# Side-chain replacements in a minibinder against Cas2

The target is the CRISPR-associated endonuclease Cas2 from the Terrabacteria group.

Target sequence: MGRRRYVVCYDIASPVRWRQVYKIMQGHGEWIQLSVFLCDLDDVERVRLQDLLDAQIHHREDSVCFADLGAVGSRGASSVEFMGRSRGMPQSGPVIF

Starting binder: DRYEILAIIYRVIVALYKELLRALQAEGGGAEDRIRRVKRYIRILERILREAERKLREVAAAQ

Co-folded model of the target and the binder:
């Protein structure tokens, strides 16, 4: 099972926590803008990233969203999920890190 | 092609933040600072998206 492409968006209230989240995200994907990363992850990496973020964020003050864009390298339709919601969108080629 | 991919990605990002905004507004108070920040992010991201869409139109018009 290959890697899937995710857009990861976050809103972190603390500058200290923001920097820690940014460091975590730098190890998993490419920064796009603001607090937004593009990540190509397999299932193990996806779970690991979520675990790292859960340990770092303040659950009352911070938010993290993942959008699953679909399998890397495929031309099939993509879905966007935000904590259980999905939307369709076209696939794009692999992301270079 | 590059601007098409960029516009698609930014449409997703804007949609994600709008869903977050909706969830925050539904919480019934105590989220005013978070709502303000998310609204600011949406404004910035929509500007970036409009610029990408403008570039797409310019490329299409040149063909």
């Amino acid at each position: 099972m290959g890697r899937r492409r995710y857009v990861v968006c976050y809103d972190i209230a603390s500058p200290v926590r923001w920097r820690q989240v940014y460091k975590i995200m730098q190890g998993h994907g490419e920064w796009i803008q603001l607090s937004v990363f593009l990540c190509d992850l397999d299932d193990v990496e996806r779970v690991r990233l979520q675990d790292l973020l859960d340990a770092q964020i303040h659950h009352r003050e911070d938010s993290v969203c993942f959008a699953d864009l679909g399998a890397v390298g495929s031309r099939g339709a993509s879905s966007v999920e935000f904590m259980g919601r999905s939307r369709g969108m076209p696939q794009s080629g692999p992301v270079i890190f | 092609d590059r601007y098409e991919i960029l516009a698609i990605i930014y449409r997703v990002i804007v949609a994600l933040y709008k869903e977050l905004l909706r969830a925050l507004q539904a919480e019934g108070g105590g989220a005013e600072d978070r709502i303000r920040r998310v609204k600011r992010y949406i404004r910035i991201l929509e500007r970036i998206l409009r610029e990408a869409e403008r570039k797409l139109r310019e490329v299409a018009a040149a063909q």

Every binding outcome here is computed from the interface of a predicted structure; nothing is measured.

## Y17L+E19A

What happens when the binder's first helix trades Tyr17 for leucine and Glu19 for alanine?

Result: Predicted affinity falls relative to the starting design. An aromatic ring and a negative charge disappear together, but neither design is placed reliably on Cas2, so contacts cannot explain the loss.

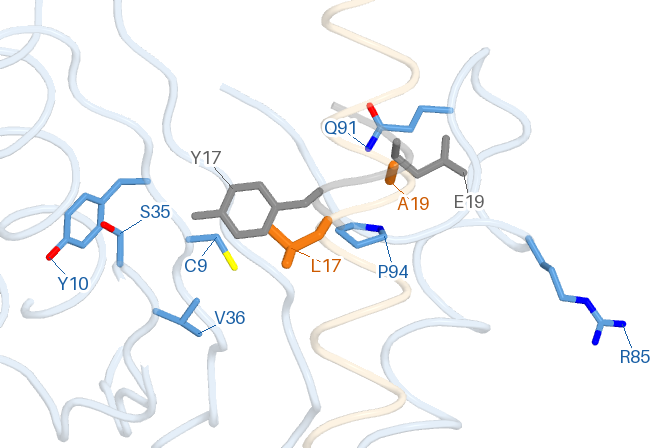
Y17L+E19A, with old side chains in gray, new ones in orange and target residues in blue, including Cys9, Tyr10 and Pro94. The close-ups each come from a single predicted structure, whose polar contacts are dashed; the text goes by what most predictions agree on, which may be fewer bonds.

## E19M

Does it matter if binder Glu19 alone becomes methionine, which is flexible and uncharged?

Result: The modelled interaction stays about the same. Removing this charge leaves the binder's placement uncertain, and the starting design is kept.

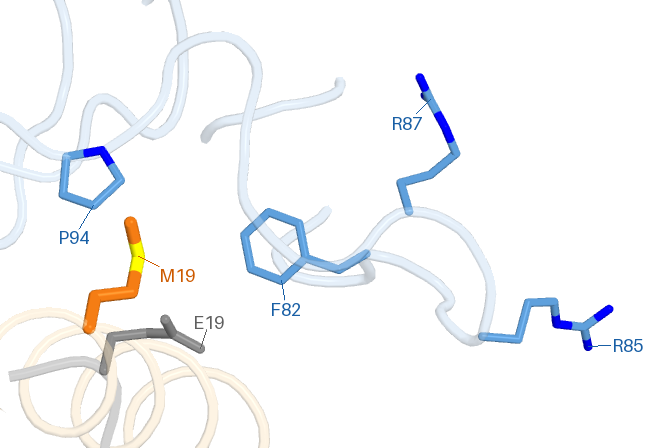
E19M, with target Phe82, Arg85, Arg87 and Pro94.

## I5K+E19W

How about lysine for binder Ile5, together with tryptophan for Glu19?

Result: Predicted affinity hardly moves. Adding a positive charge and a large ring to the first helix yields no dependable pose, and neither is retained.

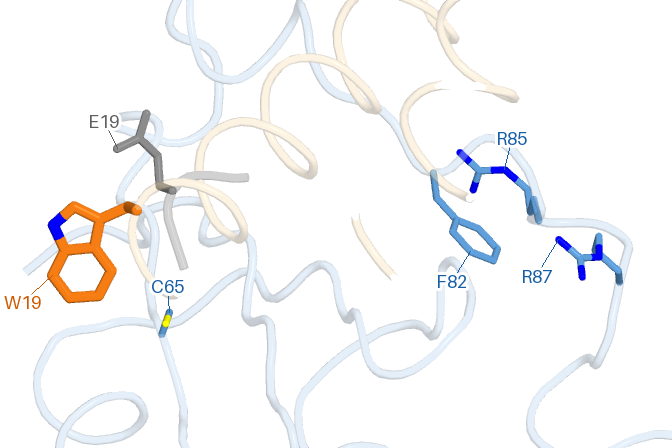
E19W, with target Cys65, Phe82, Arg85 and Arg87.

## Y17L+R34D

What if leucine at binder position 17 accompanies a charge reversal at Arg34, in the second helix?

Result: The modelled interaction gets weaker. Both candidates containing Y17L lose ground, which suggests that the tyrosine is useful, but neither isolates it or offers a trustworthy pose.

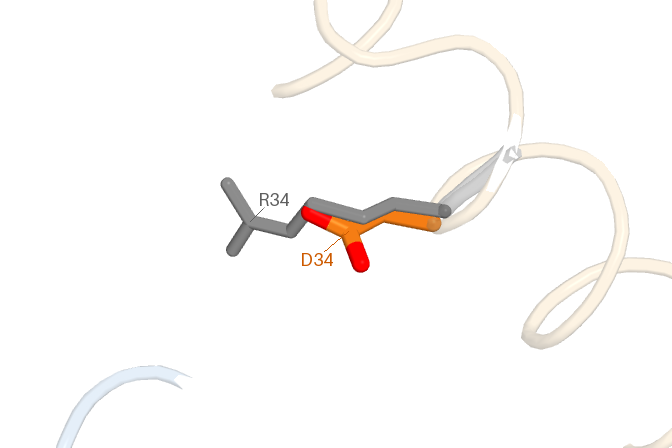
R34D, with the old binder laid onto the new pose and no target residue close enough to draw.

## A15G

What does the binder's first helix make of glycine in place of Ala15?

Result: There is little change in predicted affinity. Glycine generally favors a helix less than alanine does, but no clear cost appears in this binder, whose position on Cas2 remains unresolved.

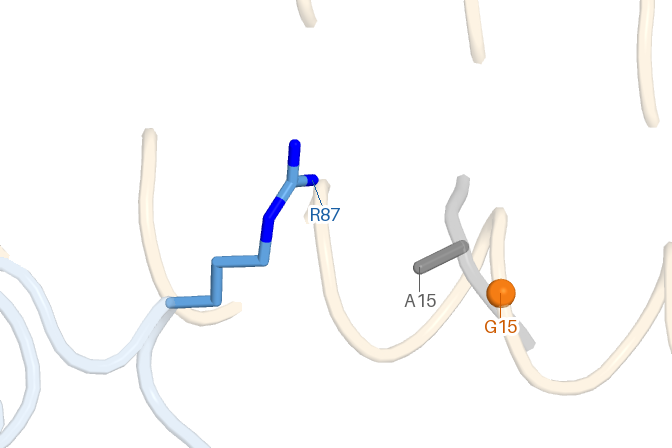
A15G, with target Arg87.

## L16A

And if the neighboring binder residue, Leu16, is shortened to alanine?

Result: The modelled interaction is essentially unchanged, so the start is still the best design so far. Without a reliable pose, this says little about what leucine could contribute to a well-formed interface.

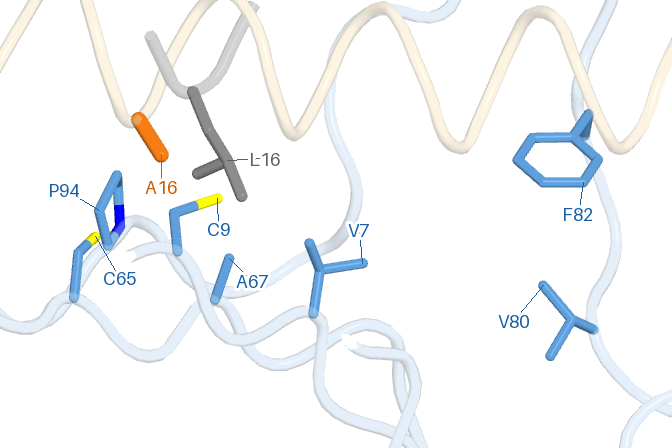
L16A, with target residues including Val7, Cys9, Cys65 and Ala67.

## I5E+L45F

What follows when binder Ile5 becomes glutamate and Leu45, in the second helix, becomes phenylalanine?

Result: Predicted affinity rises sharply, and both replacements are carried forward. The binder now takes a confident pose, with Phe45 against target Gln33, Leu34 and Val36, while its Glu5 makes no consistent contact. A broad ring plausibly suits this largely nonpolar patch, although the paired change prevents crediting either replacement alone.

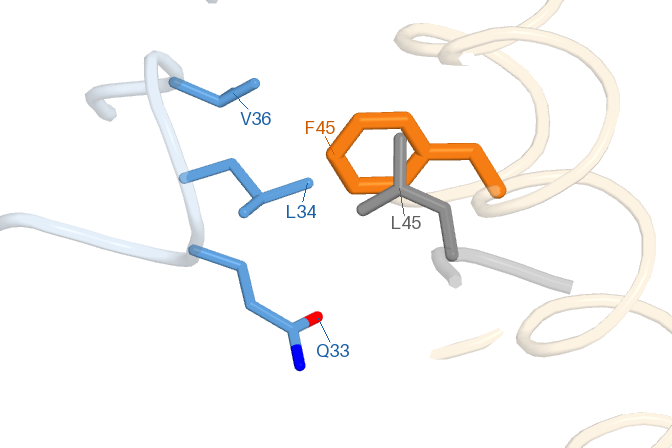
L45F, with target Gln33, Leu34 and Val36.

## I13Y

How does the new design respond to tyrosine at Ile13, in the binder's first helix?

Result: The modelled interaction gets much weaker. Isoleucine rests against target Cys9 and Val36, whereas with tyrosine the binder can no longer be placed with confidence. The space probably cannot accommodate so large a side chain, and isoleucine stays.

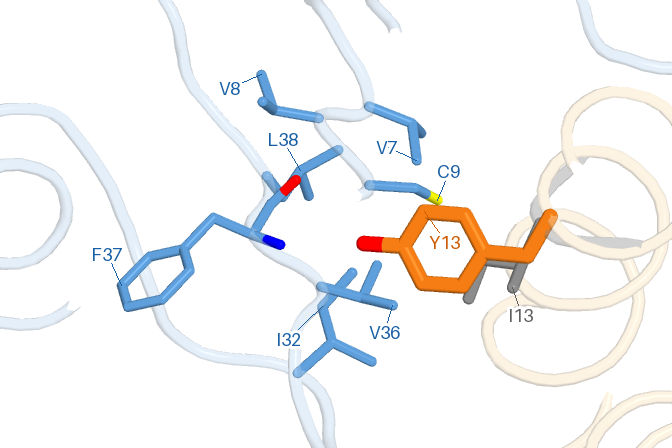
I13Y laid onto the earlier design's pose, with target residues including Val7, Cys9, Val36 and Leu38.

## F45M

What comes of exchanging the ring of binder Phe45 for methionine's flexible chain?

Result: Predicted affinity falls steeply. Phenylalanine reaches target Gln33, Leu34 and Val36, but methionine keeps only Leu34. Hydrophobic character alone seems insufficient here; the ring's breadth and rigidity probably matter too.

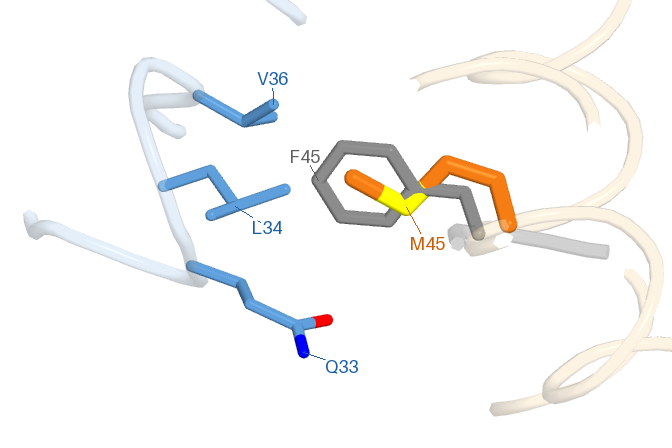
F45M, with target Gln33, Leu34 and Val36.

## A23R

Suppose binder Ala23, late in the first helix, becomes arginine: which way does the prediction go?

Result: The modelled interaction gets stronger, and A23R joins the best design so far. Alanine only grazes target Ile96, while arginine packs against it, as binder Glu19 and Leu20 now do too. Isoleucine offers no charge to pair with, so the benefit likely comes from arginine's reach. The gain comes despite binder Phe45 losing contact with target Gln33.

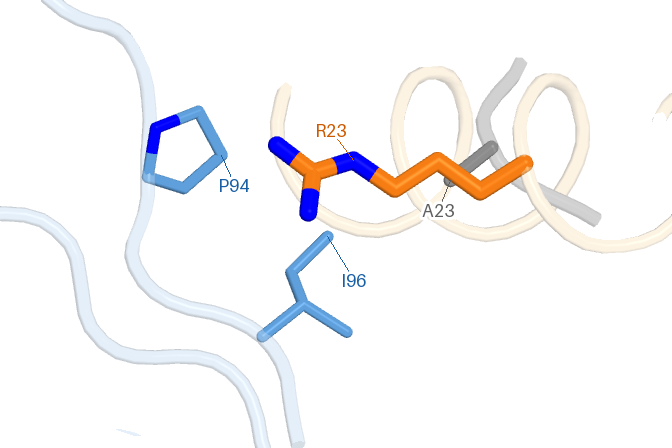
A23R, with target Pro94 and Ile96.

## Y10F

What is the effect of removing the hydroxyl from Tyr10 in the binder's first helix?

Result: Predicted affinity falls. Tyrosine lies against target Ile32 and hydrogen-bonds to Gln33; phenylalanine touches both but cannot form that bond. Farther away, binder Arg34 stops packing against target Arg60, and binder Arg37 loses its hydrogen bond to the target's Glu61 backbone. The hydroxyl may help seat this design, and renewed contact between binder Phe45 and target Gln33 does not compensate.

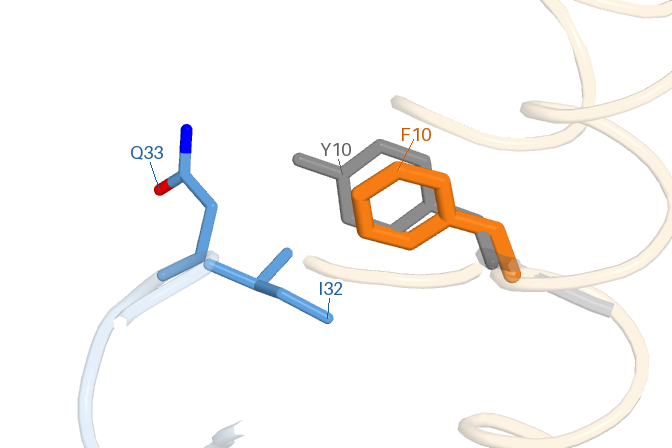
Y10F, with target Ile32 and Gln33.

## R34Y+F45Y

How does the binder fare with tyrosines replacing both Arg34 and Phe45 in its second helix?

Result: The modelled interaction weakens greatly. No reliable pose remains. Beforehand, binder Arg34 hydrogen-bonds to target Ser63 and the backbones of Arg60 and Asp62, while binder Phe45 covers target Leu34 and Val36. Tyrosine could hardly reproduce arginine's network, and a hydroxyl might disturb the nonpolar patch, so either replacement could be responsible.

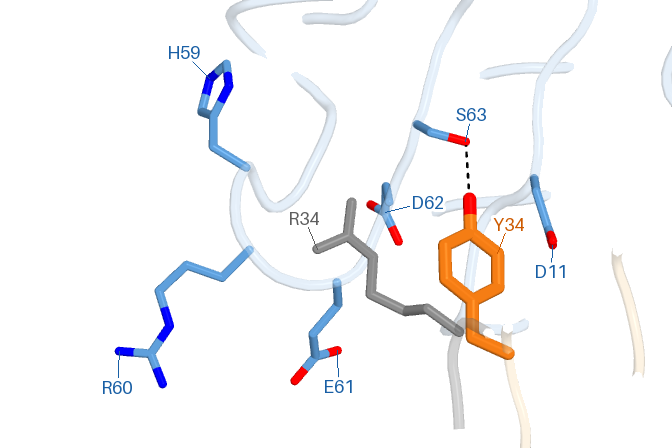
R34Y, with target residues including Arg60, Glu61, Asp62 and Ser63.

## R37N

What if binder Arg37, a turn along from Arg34, becomes the shorter, neutral asparagine?

Result: A large fall in predicted affinity follows. Arginine packs against target Asp11 and Ala13, forms a salt bridge with Asp11 and hydrogen-bonds to the Glu61 backbone. Asparagine merely brushes Asp11, and binder Leu20, Arg34 and Tyr41 also lose contacts. This acidic region appears to need both length and positive charge.

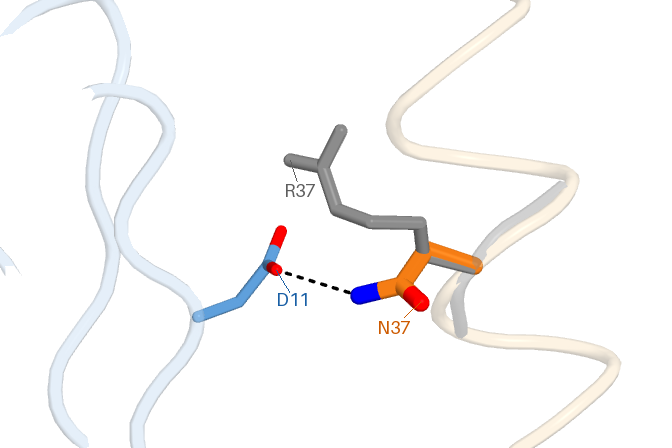
R37N, with the old binder laid onto the new pose and target Asp11 drawn.

## I13A

Returning to binder Ile13, what does alanine do there?

Result: Predicted affinity rises greatly, and I13A is carried forward. Alanine keeps the contact with target Val36 and gives up Cys9. Elsewhere, binder Arg2 and Glu5 gain salt bridges to target Glu30 and Arg5, respectively, and binder Ile9 meets target Val7, although binder Ile44 leaves target Leu34.

A small side chain probably lets the whole helix settle better against the target's strands, which also fits the heavy loss with tyrosine. A residue can thus touch less of the target while the design improves.

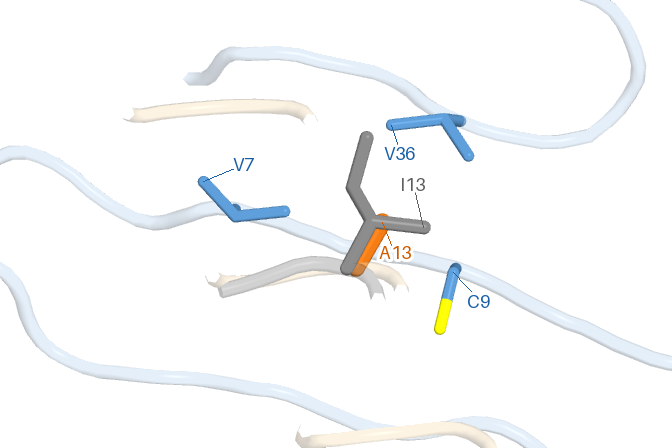
I13A, with target Val7, Cys9 and Val36.

## L20F

What happens when Leu20, in the binder's first helix, grows into phenylalanine?

Result: The modelled interaction becomes far weaker. Leucine contacts target Ser63, Cys65 and Ile96, and the ring adds Cys9, Tyr10 and Val64. However, binder Arg2, Val12 and Leu16 lose their respective contacts with target Glu30, Leu69 and Phe66. The bulk may shift the first helix, at a cost that new contacts from the second do not repay.

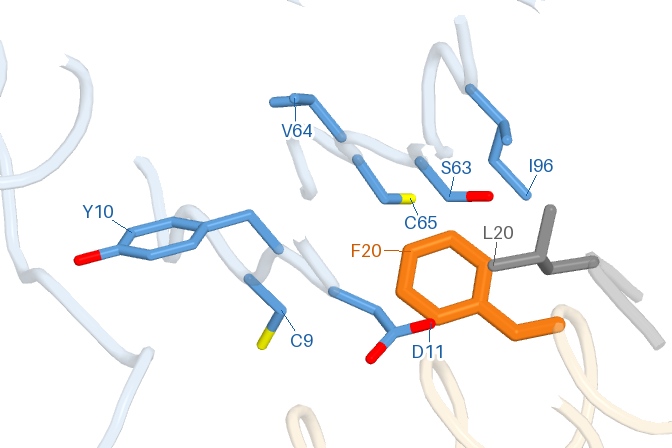
L20F, with target residues including Cys9, Tyr10, Ser63, Val64, Cys65 and Ile96.

## Y10V+L20S

How do two smaller residues perform, valine for binder Tyr10 and serine for Leu20?

Result: Predicted affinity drops a long way. Valine loses tyrosine's hold on target Ile32, and serine scarcely reaches target Ser63, Cys65 and Ile96. The binder's Glu5 salt bridge and its Ile9 contact with target Val7 also vanish. Lost packing is a likely cause, though the two effects cannot be separated.

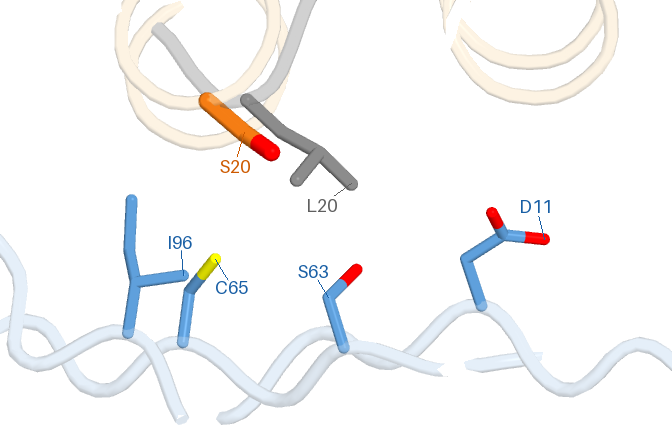
L20S, with target Asp11, Ser63, Cys65 and Ile96.

## E4G+Y17R

What about glycine for Glu4 and arginine for Tyr17, both in the binder's first helix?

Result: The modelled interaction weakens. Arginine preserves the hydrogen bond to the backbone of target Tyr10, but loses the ring's packing against that residue and Cys9. Binder Glu5, Ala13 and Tyr41 lose contacts too. Position 4 has no stable target contact either way, which points toward the missing ring, although glycine could also loosen the helix.

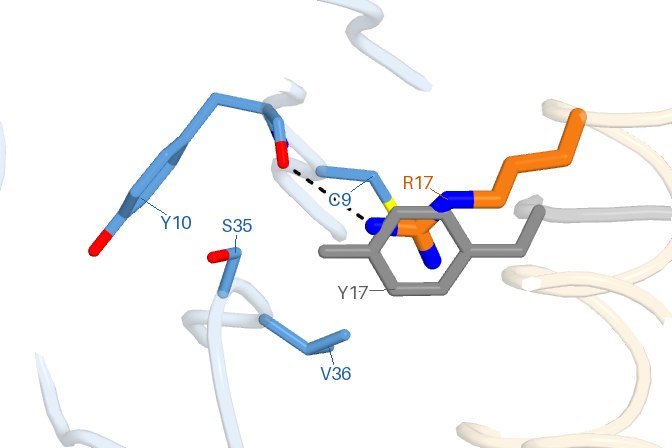
Y17R, with target Cys9, Tyr10, Ser35 and Val36.

## L16I

Does it make a difference if binder Leu16 becomes its isomer, isoleucine?

Result: Predicted affinity falls. Both side chains contact target Val7, Cys9, Cys65 and Ala67, but only leucine reaches Phe66 and Pro94. Binder Leu20 also loses target Cys65. Branching farther from the backbone seems to fit better here. L16A may have shown no cost because that earlier design lacked a defined interface.

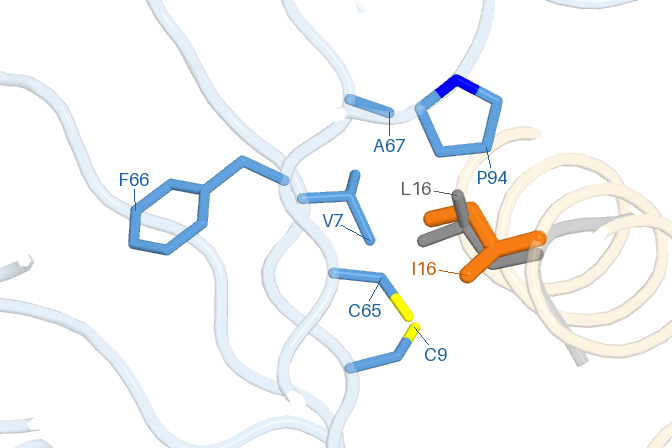
L16I, with target Val7, Cys9, Cys65, Phe66, Ala67 and Pro94.

## I48V

What does trimming Ile48 to valine do in the binder's second helix?

Result: Predicted affinity holds roughly level, and isoleucine is kept. Contact with target Gln33 becomes marginal, while binder Ile44 regains target Leu34. The changes may offset each other, or position 48 may contribute little.

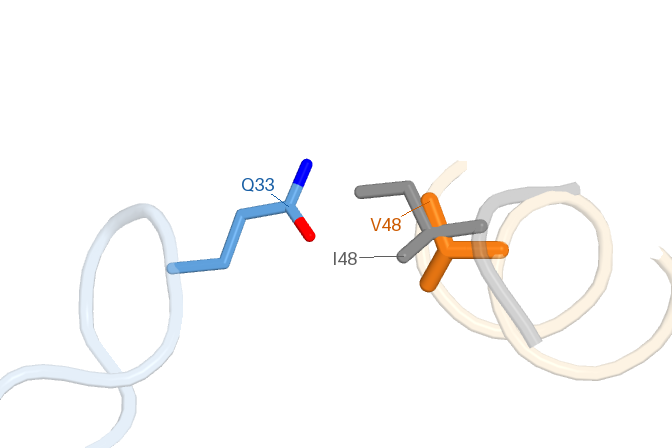
I48V, with target Gln33.

## I5E+I13A+A23R+L45F

The best design overall carries these four replacements. Its modelled interaction is far stronger than that of the start, and its interface is predicted with confidence.

Final binder: DRYEELAIIYRVAVALYKELLRRLQAEGGGAEDRIRRVKRYIRIFERILREAERKLREVAAAQ

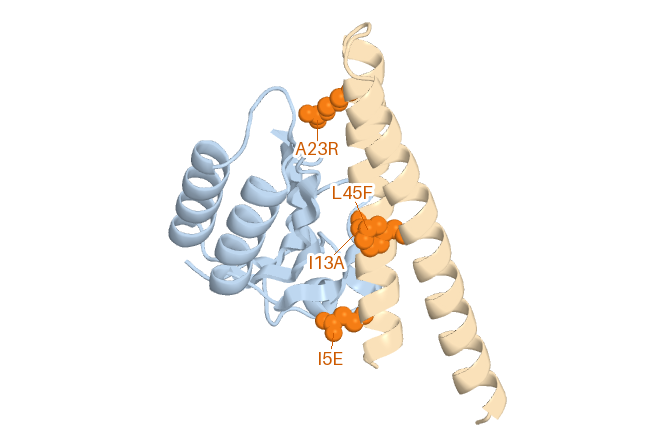
The final complex, with Cas2 in pale blue, the binder in pale orange and the side chains that differ from the start as orange spheres.

## What does Cas2 want from a binder?

Along the binder's first helix, the predictions favor side chains closely sized to the target's strands: a small alanine at 13 and leucines at 16 and 20. Tyrosine is favored over phenylalanine at 10, although its hydrogen bond is absent from the final model. Tyr17 supplies both packing and a backbone hydrogen bond, but its support comes only from paired replacements. Near the helix ends, binder Arg2 and Glu5 pair with target Glu30 and Arg5, and the long binder Arg23 reaches target Ile96.

On the second helix, they favor arginine at 37 beside target Asp11 and phenylalanine at 45 over target Leu34 and Val36. Binder Arg34 also looks worth keeping for its hydrogen bonds around the target's Arg60 loop, though no candidate changes it alone.

Once this interface forms, the predictions argue against aromatic bulk at binder positions 13 and 20, isoleucine at 16, a short neutral residue at 37, methionine at 45, and shrinking 10 and 20 together. They favor side chains that let both helices fit, even when a larger one would touch more of the target.